Variants of an antibody Fv designed against nuclear transport factor 2

The target was nuclear transport factor 2 from Bdelloidea: MTDEQVKDVGKAFIQHYYQTFDTGSRESVAALYEPSVGRMDFNGAKTAVGVAEITERLRSYTFTTINHTVSTIDIQQTYDNGILIVVTGMLRADNDQPMQFTETFLLKGANNSWFVVNNFFRLVFHG

The starting Fv, with its heavy (HC) and light (LC) chains each numbered sequentially, was: VH: QITLKESGPTLVKPTQTLTLTCTFSGFSLWHFLLIVSWIRQPPGKALEWLASILVDGENYYNPSLKSRLTVTKDTSKNQVVLTMTNMDPVDTATYYCARNSGLYFEYWGQGTLVTVSS VL: DIQMTQSPSSLSTSVGDRVTITCRASQDIRNYLAWYQQKPGKAPKLLIYDASSLQSGVASRFSGSGSGTDFTFTISSLQPEDVATYFCQQSFVMPFTFGQGTKLEIK

Predicted starting complex, target first:
């Protein structure tokens, strides 16, 4: 893929991921991960591996409303034809004040679809 | 209605370990983005931030006290626990737990005075 | 660590007067500043966040302004229930730090 094509795919995936996270079901978010080896880390906690563990983690969250606002997106193709994405933005759950976050995605392609194989989410607990 | 309450000993001797429990209601420890913080206030002095715990994540500690502090959680009891080792008379203070809203401390417990003396 | 310096340390004024309290940070903290009210024997109450945003349920006579290093907290018309100590607090960098407070009394 060209650098431009990689950036287009990464941006579209991030838009879809956060729209799904903010307005969809917990199961819909988990389905964006590779089912057997997809990894989700949240603030350095134990890694959730595979759709079952990722779904359980997402279901454990008690927020009623959530909103991601993306500030920056950085995208690179990896040497093994994955897409590495780093996002910074603001996250608001329910009536809490927004918090800064950073999130990293490694995507791998299969059958005209892109799946998350690695994810790191981190709240930025300062200015 | 969100409430927090500190509990634990009100008197400890120098060198002892302080253990304080924050019990809360009106929200779950499983709340996404939940941050619970410990803050103390020596009599007549400024507030001092001690530590913050993210529910499903790593803790943050005041670097000046990091070697003496541990914060843990018990999600089944809706509790956060502060452990502070090697207490000294200068650690005499009112200890608060608080729930953050963003980067600021919106909901506070009533506080508990801990006196460190022989 | 960022030092937060408040002025004045105490203030005595009349009901209906305008009250102004200042807070200075030892370095640029952008707008990551809060103001708290603390009544004797009580926990602090958050009044203002992000330097100028009024917390939900807080009376409109309270306001904040400033950015960078110089911040101002204002009570437009002092009420009897406003007798308290007021603190600023920065959240720009850890450790989060508080001002020593300004004790406000009514004459």
């Amino acid at each position: 893929m060209t650098d431009e094509q990689v950036k287009d795919v990464g941006k579209a995936f991030i838009q879809h991921y956060y729209q799904t996270f903010d307005t969809g079901s917990r199961e819909s978010v988990a389905a964006l991960y590779e089912p057997s080896v997809g990894r989700m880390d949240f603030n350095g906690a134990k890694t959730a591996v595979g759709v079952a563990e990722i779904t359980e983690r997402l279901r454990s969250y008690t927020f009623t409303t959530i909103n991601h606002t993306v500030s920056t997106i950085d995208i690179q193709q990896t040497y093994d034809n994955g897409i590495l994405i780093v996002v910074t933005g603001m996250l608001r759950a329910d009536n809490d004040q927004p918090m800064q976050f950073t999130e990293t995605f490694l995507l791998k392609g299969a059958n005209n679809s892109w799946f998350v194989v690695n994810n790191f989410f981190r709240l930025v607990f300062h200015g | 209605q969100i409430t927090l309450k500190e509990s634990g000993p009100t008197l400890v001797k120098p060198t002892q370990t302080l253990t304080l429990t924050c019990t809360f209601s009106g929200f779950s420890l499983w709340h996404f983005l939940l941050i619970v913080s410990w803050i103390r206030q020596p009599p007549g002095k400024a507030l001092e931030w001690l530590a913050s715990i993210l529910v499903d994540g790593e803790n943050y500690y005041n670097p000046s006290l990091k070697s003496r502090l541990t914060v843990t959680k018990d999600t089944s009891k809706n509790q956060v626990v502060l452990t502070m080792t090697n207490m000294d008379p200068v650690d005499t203070a009112t200890y608060y737990c608080a729930r953050n809203s963003g980067l600021y401390f919106e909901y506070w417990g009533q506080g508990t005075l801990v006196t460190v003396s022989s | 660590d960022i030092q937060m310096t408040q002025s004045p340390s105490s203030l005595s004024t009349s009901v209906g007067d305008r009250v102004t309290i200042t807070c200075r940070a030892s370095q640029d903290i952008r707008n990551y500043l809060a103001w708290y009210q603390q009544k004797p024997g009580k926990a602090p109450k958050l009044l203002i966040y992000d330097a100028s945003s009024l917390q939900s349920g807080v009376a409109s006579r309270f306001s904040g302004s400033g950015s960078g290093t110089d911040f101002t907290f204002t009570i437009s018309s002092l009420q009897p229930e406003d007798v308290a100590t007021y603190f600023c607090q920065q959240s720009f960098v850890m450790p989060f730090t508080f001002g020593q407070g300004t004790k406000l009394e009514i004459k």

All structures and binding effects described here came from computation rather than measurement.

The first candidate carried HC Y60→E, at a CDR-H2 tyrosine that lay against target F125. Bearing this substitution, the binder was predicted to bind far less strongly than the starting design, which remained the running best. The complex could not be modelled reliably, but a charged carboxylate was probably a poor replacement for an aromatic ring beside phenylalanine.

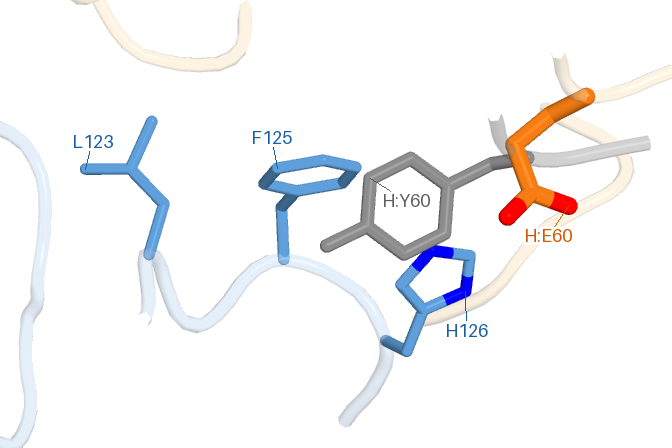
HC Y60→E, with the old side chain in gray, the new one in orange, and target L123, F125 and H126 in blue. The close-ups each come from a single predicted structure, whose polar contacts are dashed; the text follows the consensus of the predictions, so the two can differ.

The next candidate combined HC W30→Y + HC F32→W + HC E106→H. In CDR-H1, HC W30 shared a backbone hydrogen bond with target T62, and HC F32 sat among target F42, Y61, F63, I66 and L91. HC E106 in CDR-H3 had no lasting contact. In this variant, predicted recognition was far poorer than in the running best, and it was dropped. No dependable pose emerged. Tryptophan may have overfilled the hydrophobic pocket, although that change was not isolated.

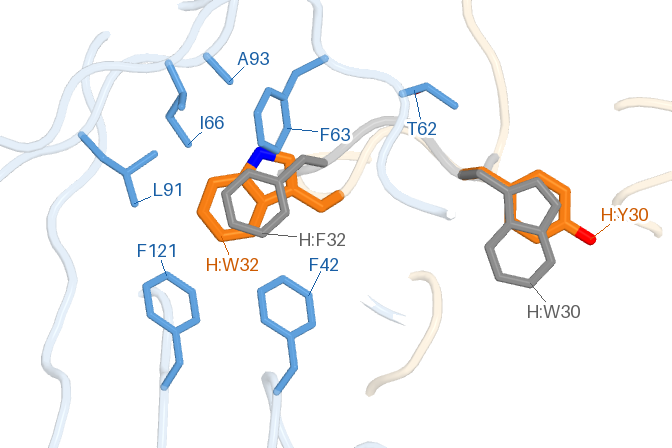
HC F32→W + HC W30→Y with target F42, T62, F63, I66 and L91.

HC S28→A + HC L33→M + HC G102→L altered CDR-H1 and CDR-H3. HC L33 rested on target L91, R92, A93 and L123, whereas HC S28 only grazed target T62 and HC G102 skimmed target Q97, P98, M99 and F125. The computed binding call was much weakened relative to the running best, which was retained. The variant's placement was uncertain, and crowding by leucine at a former glycine was only one possible cause.

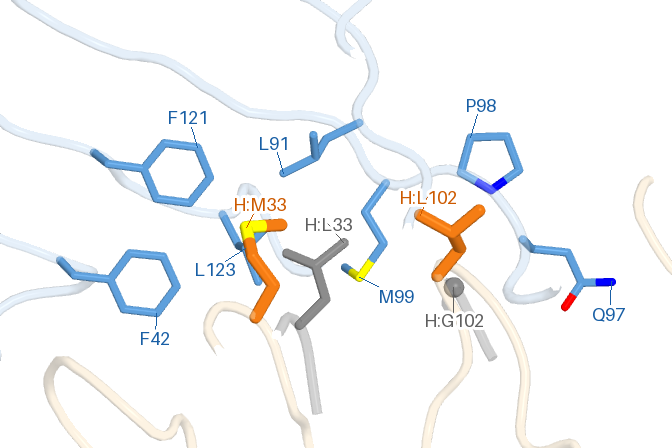
HC L33→M + HC G102→L, overlaid on the earlier design's pose, with target L91, Q97, P98, M99 and L123.

Another candidate carried HC W30→N + HC G57→Y + LC F92→H. HC W30 had its backbone bond with target T62, HC G57 in CDR-H2 brushed target F42, N43 and A45, and LC F92 in CDR-L3 met target G127 through packing and a backbone bond. Scoring suggested far better predicted binding, and this became the running best. HC N30 still bonded to target T62, and HC Y57 covered the residues that glycine had brushed. LC H92 hydrogen-bonded to target H126 and G127, while the HC F32 backbone gained a bond to target T62. Any of these could have contributed.

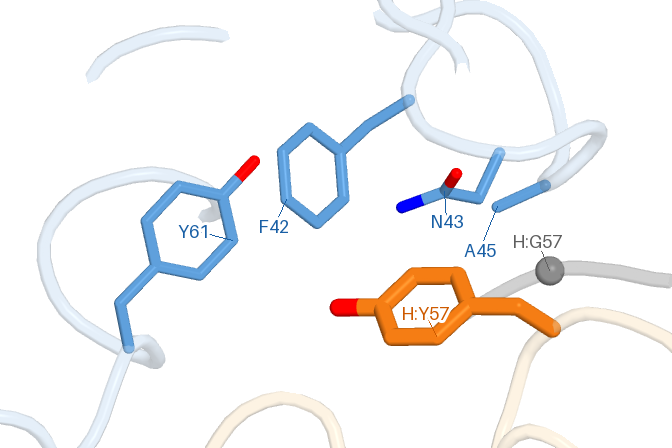
HC G57→Y with target F42, N43, A45 and Y61.

HC N30→W alone restored tryptophan where the asparagine's backbone bonded to target T62. Per the model, this probably lowered affinity greatly, so asparagine stayed. Tryptophan reached target S60 and kept a backbone bond with target T62, but HC F32 lost its own bond to that threonine and its contact with target A93. The bulky ring seemed to disturb the seating of the loop, implying that asparagine had contributed to the preceding gain.

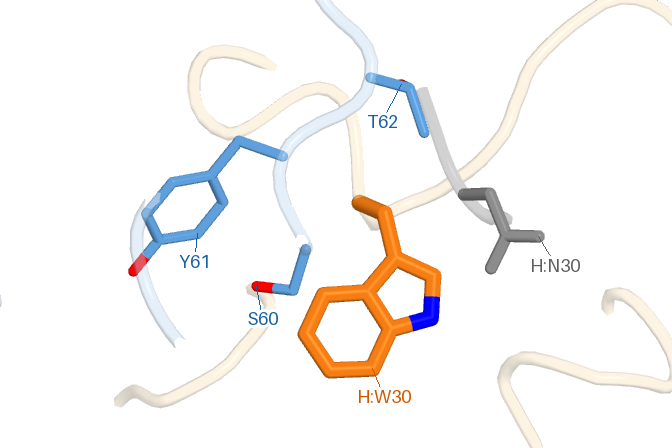
HC N30→W with target S60, Y61 and T62.

LC Y32→N replaced a CDR-L1 tyrosine that leaned on target G127. With this change made, binding was expected to be comparable, and the running best kept its tyrosine. Asparagine made no persistent contact, and LC H92 lost its bond to the target G127 backbone. The tyrosine's contact with this terminal glycine apparently mattered little.

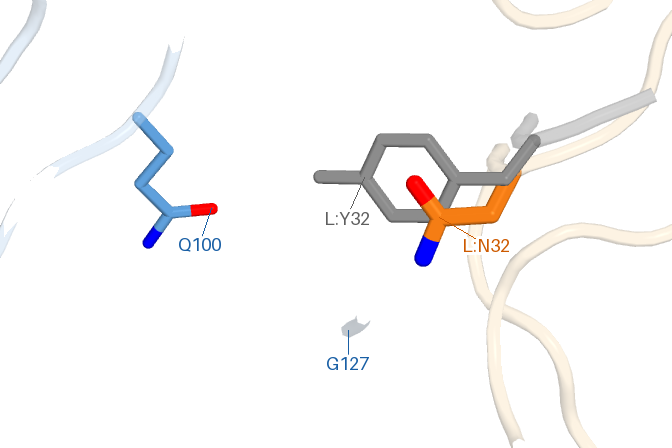
LC Y32→N with target Q100 and G127.

HC N30→S + HC F32→M + HC L33→G all fell in CDR-H1. HC N30 and HC F32 bonded through their backbones to target T62, HC F32 also touched target F42, Y61, F63, I66 and A93, and HC L33 met target F42 and L123. Bearing these substitutions, the binder was predicted to bind far less strongly, and they were discarded. No trustworthy pose was obtained. Losing an aromatic ring and a leucine side chain together plausibly stripped away hydrophobic packing, and glycine may also have loosened the loop.

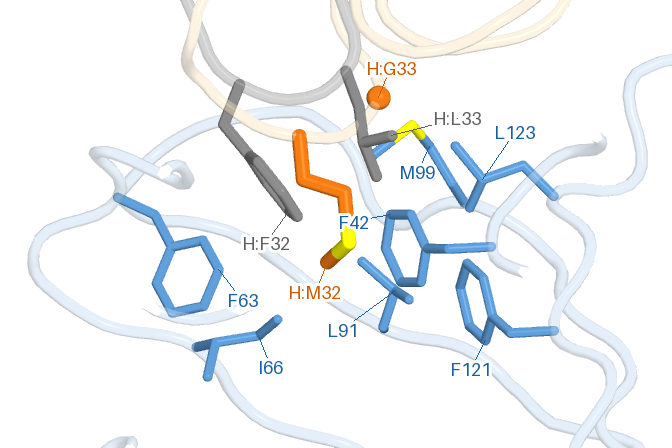
HC F32→M + HC L33→G with target F42, F63, I66, L91 and L123.

HC Y60→I placed a branched aliphatic residue where tyrosine met target F125. In this variant, modelled recognition was far poorer than in the running best, so tyrosine was kept. Isoleucine still touched target F125, but HC L54 parted from target N43, and HC Y57 from target F42 and A45. Taken with the glutamate result, this suggested that the position needed the shape or reach of the tyrosine ring, and that hydrophobicity alone was insufficient.

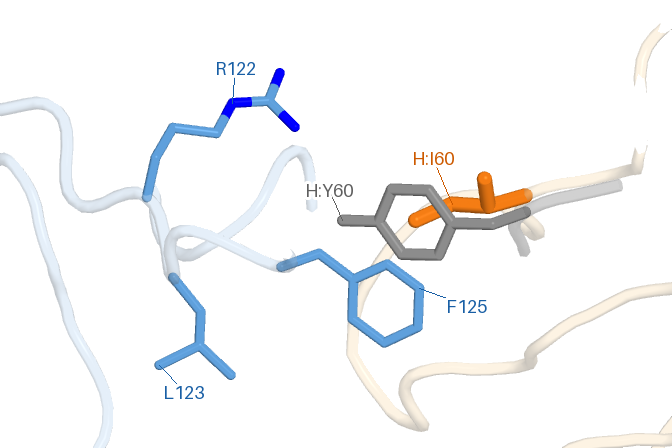
HC Y60→I with target R122, L123 and F125.

HC F32→I changed the residue enclosed by target F42, Y61, F63, I66 and A93. The computed binding call was improved, and this candidate became the running best. Isoleucine retained those neighbours except target A93, reached target F21, and paired its backbone with that of target T62, as HC N30 now did too. The smaller, branched side chain probably fitted the pocket in a way that let the two backbones align.

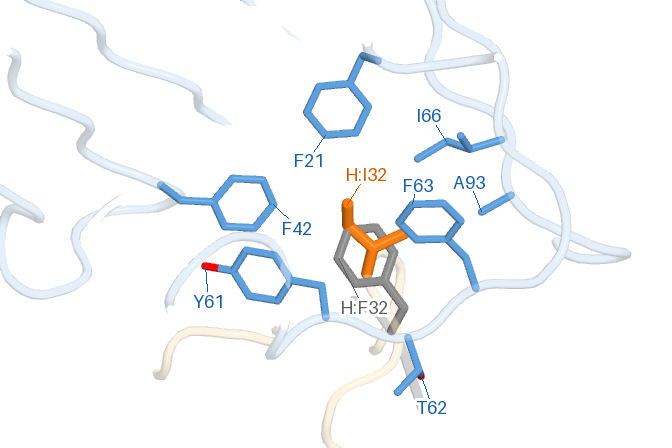
HC F32→I with target F21, F42, Y61, T62, F63 and I66.

LC H92→F replaced a histidine that hydrogen-bonded to target H126 and the backbone of target G127. Scoring pointed to far poorer predicted binding, and histidine stayed. Phenylalanine lay against target G127 and shared a backbone bond with it, but the bond to target H126 disappeared, as did contacts from HC L54 to target L123 and F125. In this setting, a side chain able to hydrogen-bond seemed to suit the target's tail.

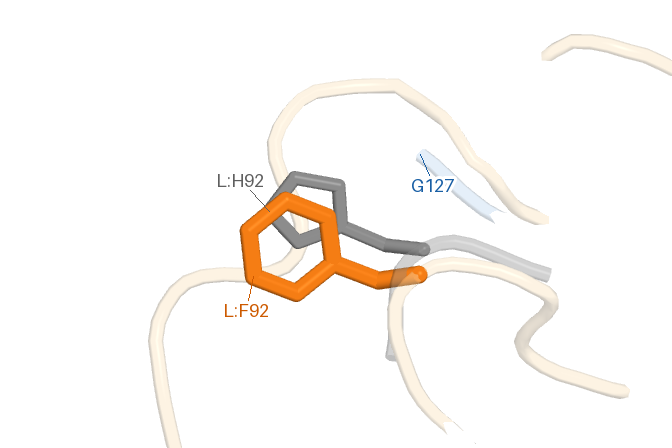
LC H92→F with target G127.

HC N30→W was then tried alongside HC I32, replacing an asparagine whose backbone paired with target T62. Per the model, it probably reduced affinity sharply, and it was not kept. Tryptophan touched target S60 and Y61, but HC I32 lost target F21 and its backbone bond with target T62. Once again, added surface contact appeared to come at the expense of the nearby pocket residue.

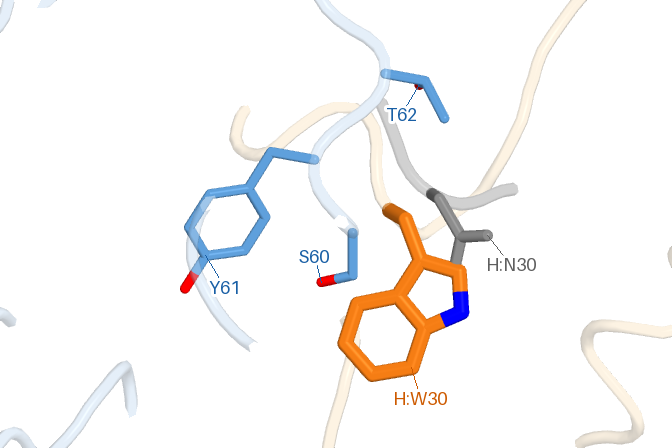
HC N30→W with target S60, Y61 and T62.

HC L103→D changed a CDR-H3 leucine nestled against target M99, F125 and H126. With this change made, binding was expected to be far poorer, and the running best stood. Aspartate stayed against target F125 and H126 and bonded to the backbones of target H126 and G127, but no longer reached target M99. The new bonds probably could not repay the cost of burying a charge on a hydrophobic patch.

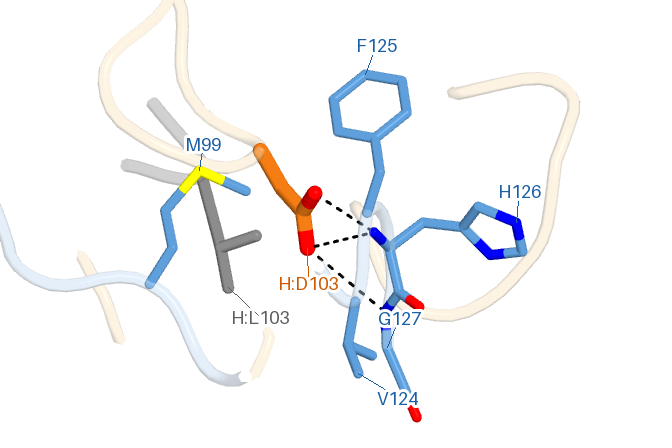
HC L103→D with target M99, F125, H126 and G127.

HC N59→T altered a CDR-H2 residue with no stable target contact. Bearing this substitution, the binder was predicted to bind more strongly, and it became the running best. Threonine made no stable contact either, and HC L54 lost touch with target F125, so the contacts did not explain the gain. An effect on loop conformation was possible.

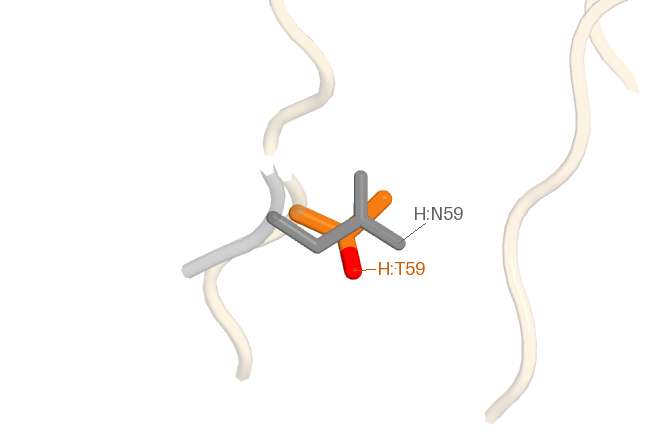
HC N59→T, with no target residue near enough to be drawn.

HC D56→F + HC S101→T + LC S91→L spanned CDR-H2, CDR-H3 and CDR-L3. HC D56 lay against target F42, N43, A45 and Y61 and hydrogen-bonded to that tyrosine. HC S101 bonded to the target Q97 backbone, and LC S91 shared a backbone bond with target G127. In this variant, predicted recognition was far poorer than in the running best, and it was set aside. HC F56 touched target F42, R57, S60 and Y61 without a hydrogen bond, HC T101 merely grazed target Q97, and LC L91 kept the backbone bond. The lost polar contacts were a plausible cause, though no single change could be blamed.

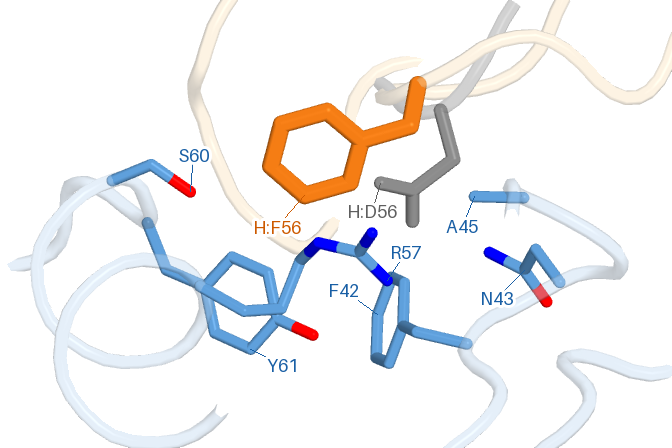
HC D56→F with target F42, N43, A45, R57, S60 and Y61.

A further candidate carried HC Y57→G + LC H92→F + LC F96→W. By then HC Y57 had no consistent contact and LC H92 only brushed target H126 and G127, while LC F96 in CDR-L3 rested on target F125 and H126. Scoring suggested better predicted binding, and all three changes were kept. HC G57 made no steady contact, LC F92 grazed target H126, and LC W96 lay against target F125, which HC L54 also regained. The larger indole may have covered target F125 better, but its effect was not isolated. The earlier fading of the histidine's bonds might explain why LC H92→F, previously costly alone, was tolerated here.

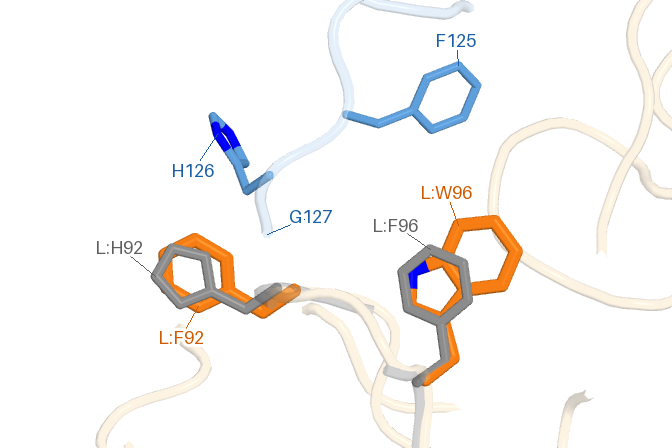
LC F96→W + LC H92→F with target F125, H126 and G127.

That candidate was the best overall and was predicted to bind far better than the start, from which it differed by HC W30→N + HC F32→I + HC N59→T + LC F96→W. Its sequence was: VH: QITLKESGPTLVKPTQTLTLTCTFSGFSLNHILLIVSWIRQPPGKALEWLASILVDGETYYNPSLKSRLTVTKDTSKNQVVLTMTNMDPVDTATYYCARNSGLYFEYWGQGTLVTVSS VL: DIQMTQSPSSLSTSVGDRVTITCRASQDIRNYLAWYQQKPGKAPKLLIYDASSLQSGVASRFSGSGSGTDFTFTISSLQPEDVATYFCQQSFVMPWTFGQGTKLEIK

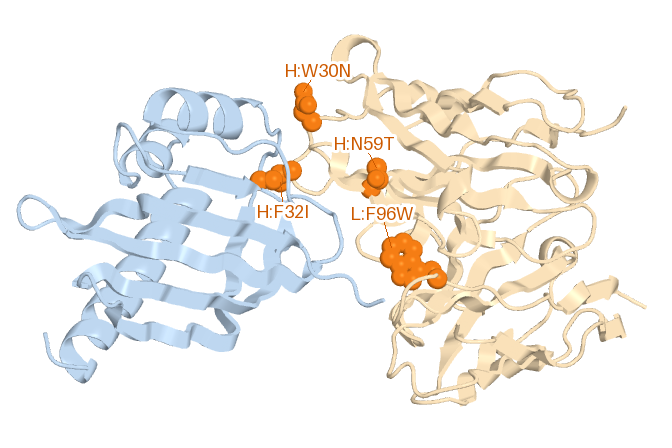
The whole final complex, with the target in pale blue, the binder in pale orange, and side chains that differ from the start as orange spheres.

Overall, the predictions favored a binder anchored at two hydrophobic sites. At the pocket formed by target F21, F42, Y61, F63 and I66, they preferred HC I32 to phenylalanine, with a compact HC N30 allowing backbone pairing along target T62 and HC L33 covering target L91 and L123. Around target F125 and M99, they favored aromatic HC Y60 and nonpolar HC L103, joined in the best design by HC I35 and LC W96. Polar contacts bordered these sites in that model, including hydrogen bonds from HC D56 to target Y61 and HC S101 to target Q97, and salt bridges, never varied, from HC E58 to target R122 and HC R99 to target D96. Threonine was preferred at HC position 59, LC position 32 tolerated asparagine, and the preference at LC position 92 appeared to depend on context. The predictions argued against tryptophan at HC position 30, glutamate or isoleucine in place of HC Y60, and aspartate in place of HC L103. On the less direct evidence of combined changes, they also argued against enlarging the pocket residue, removing the HC L33 side chain, or giving up the bordering hydrogen bonds.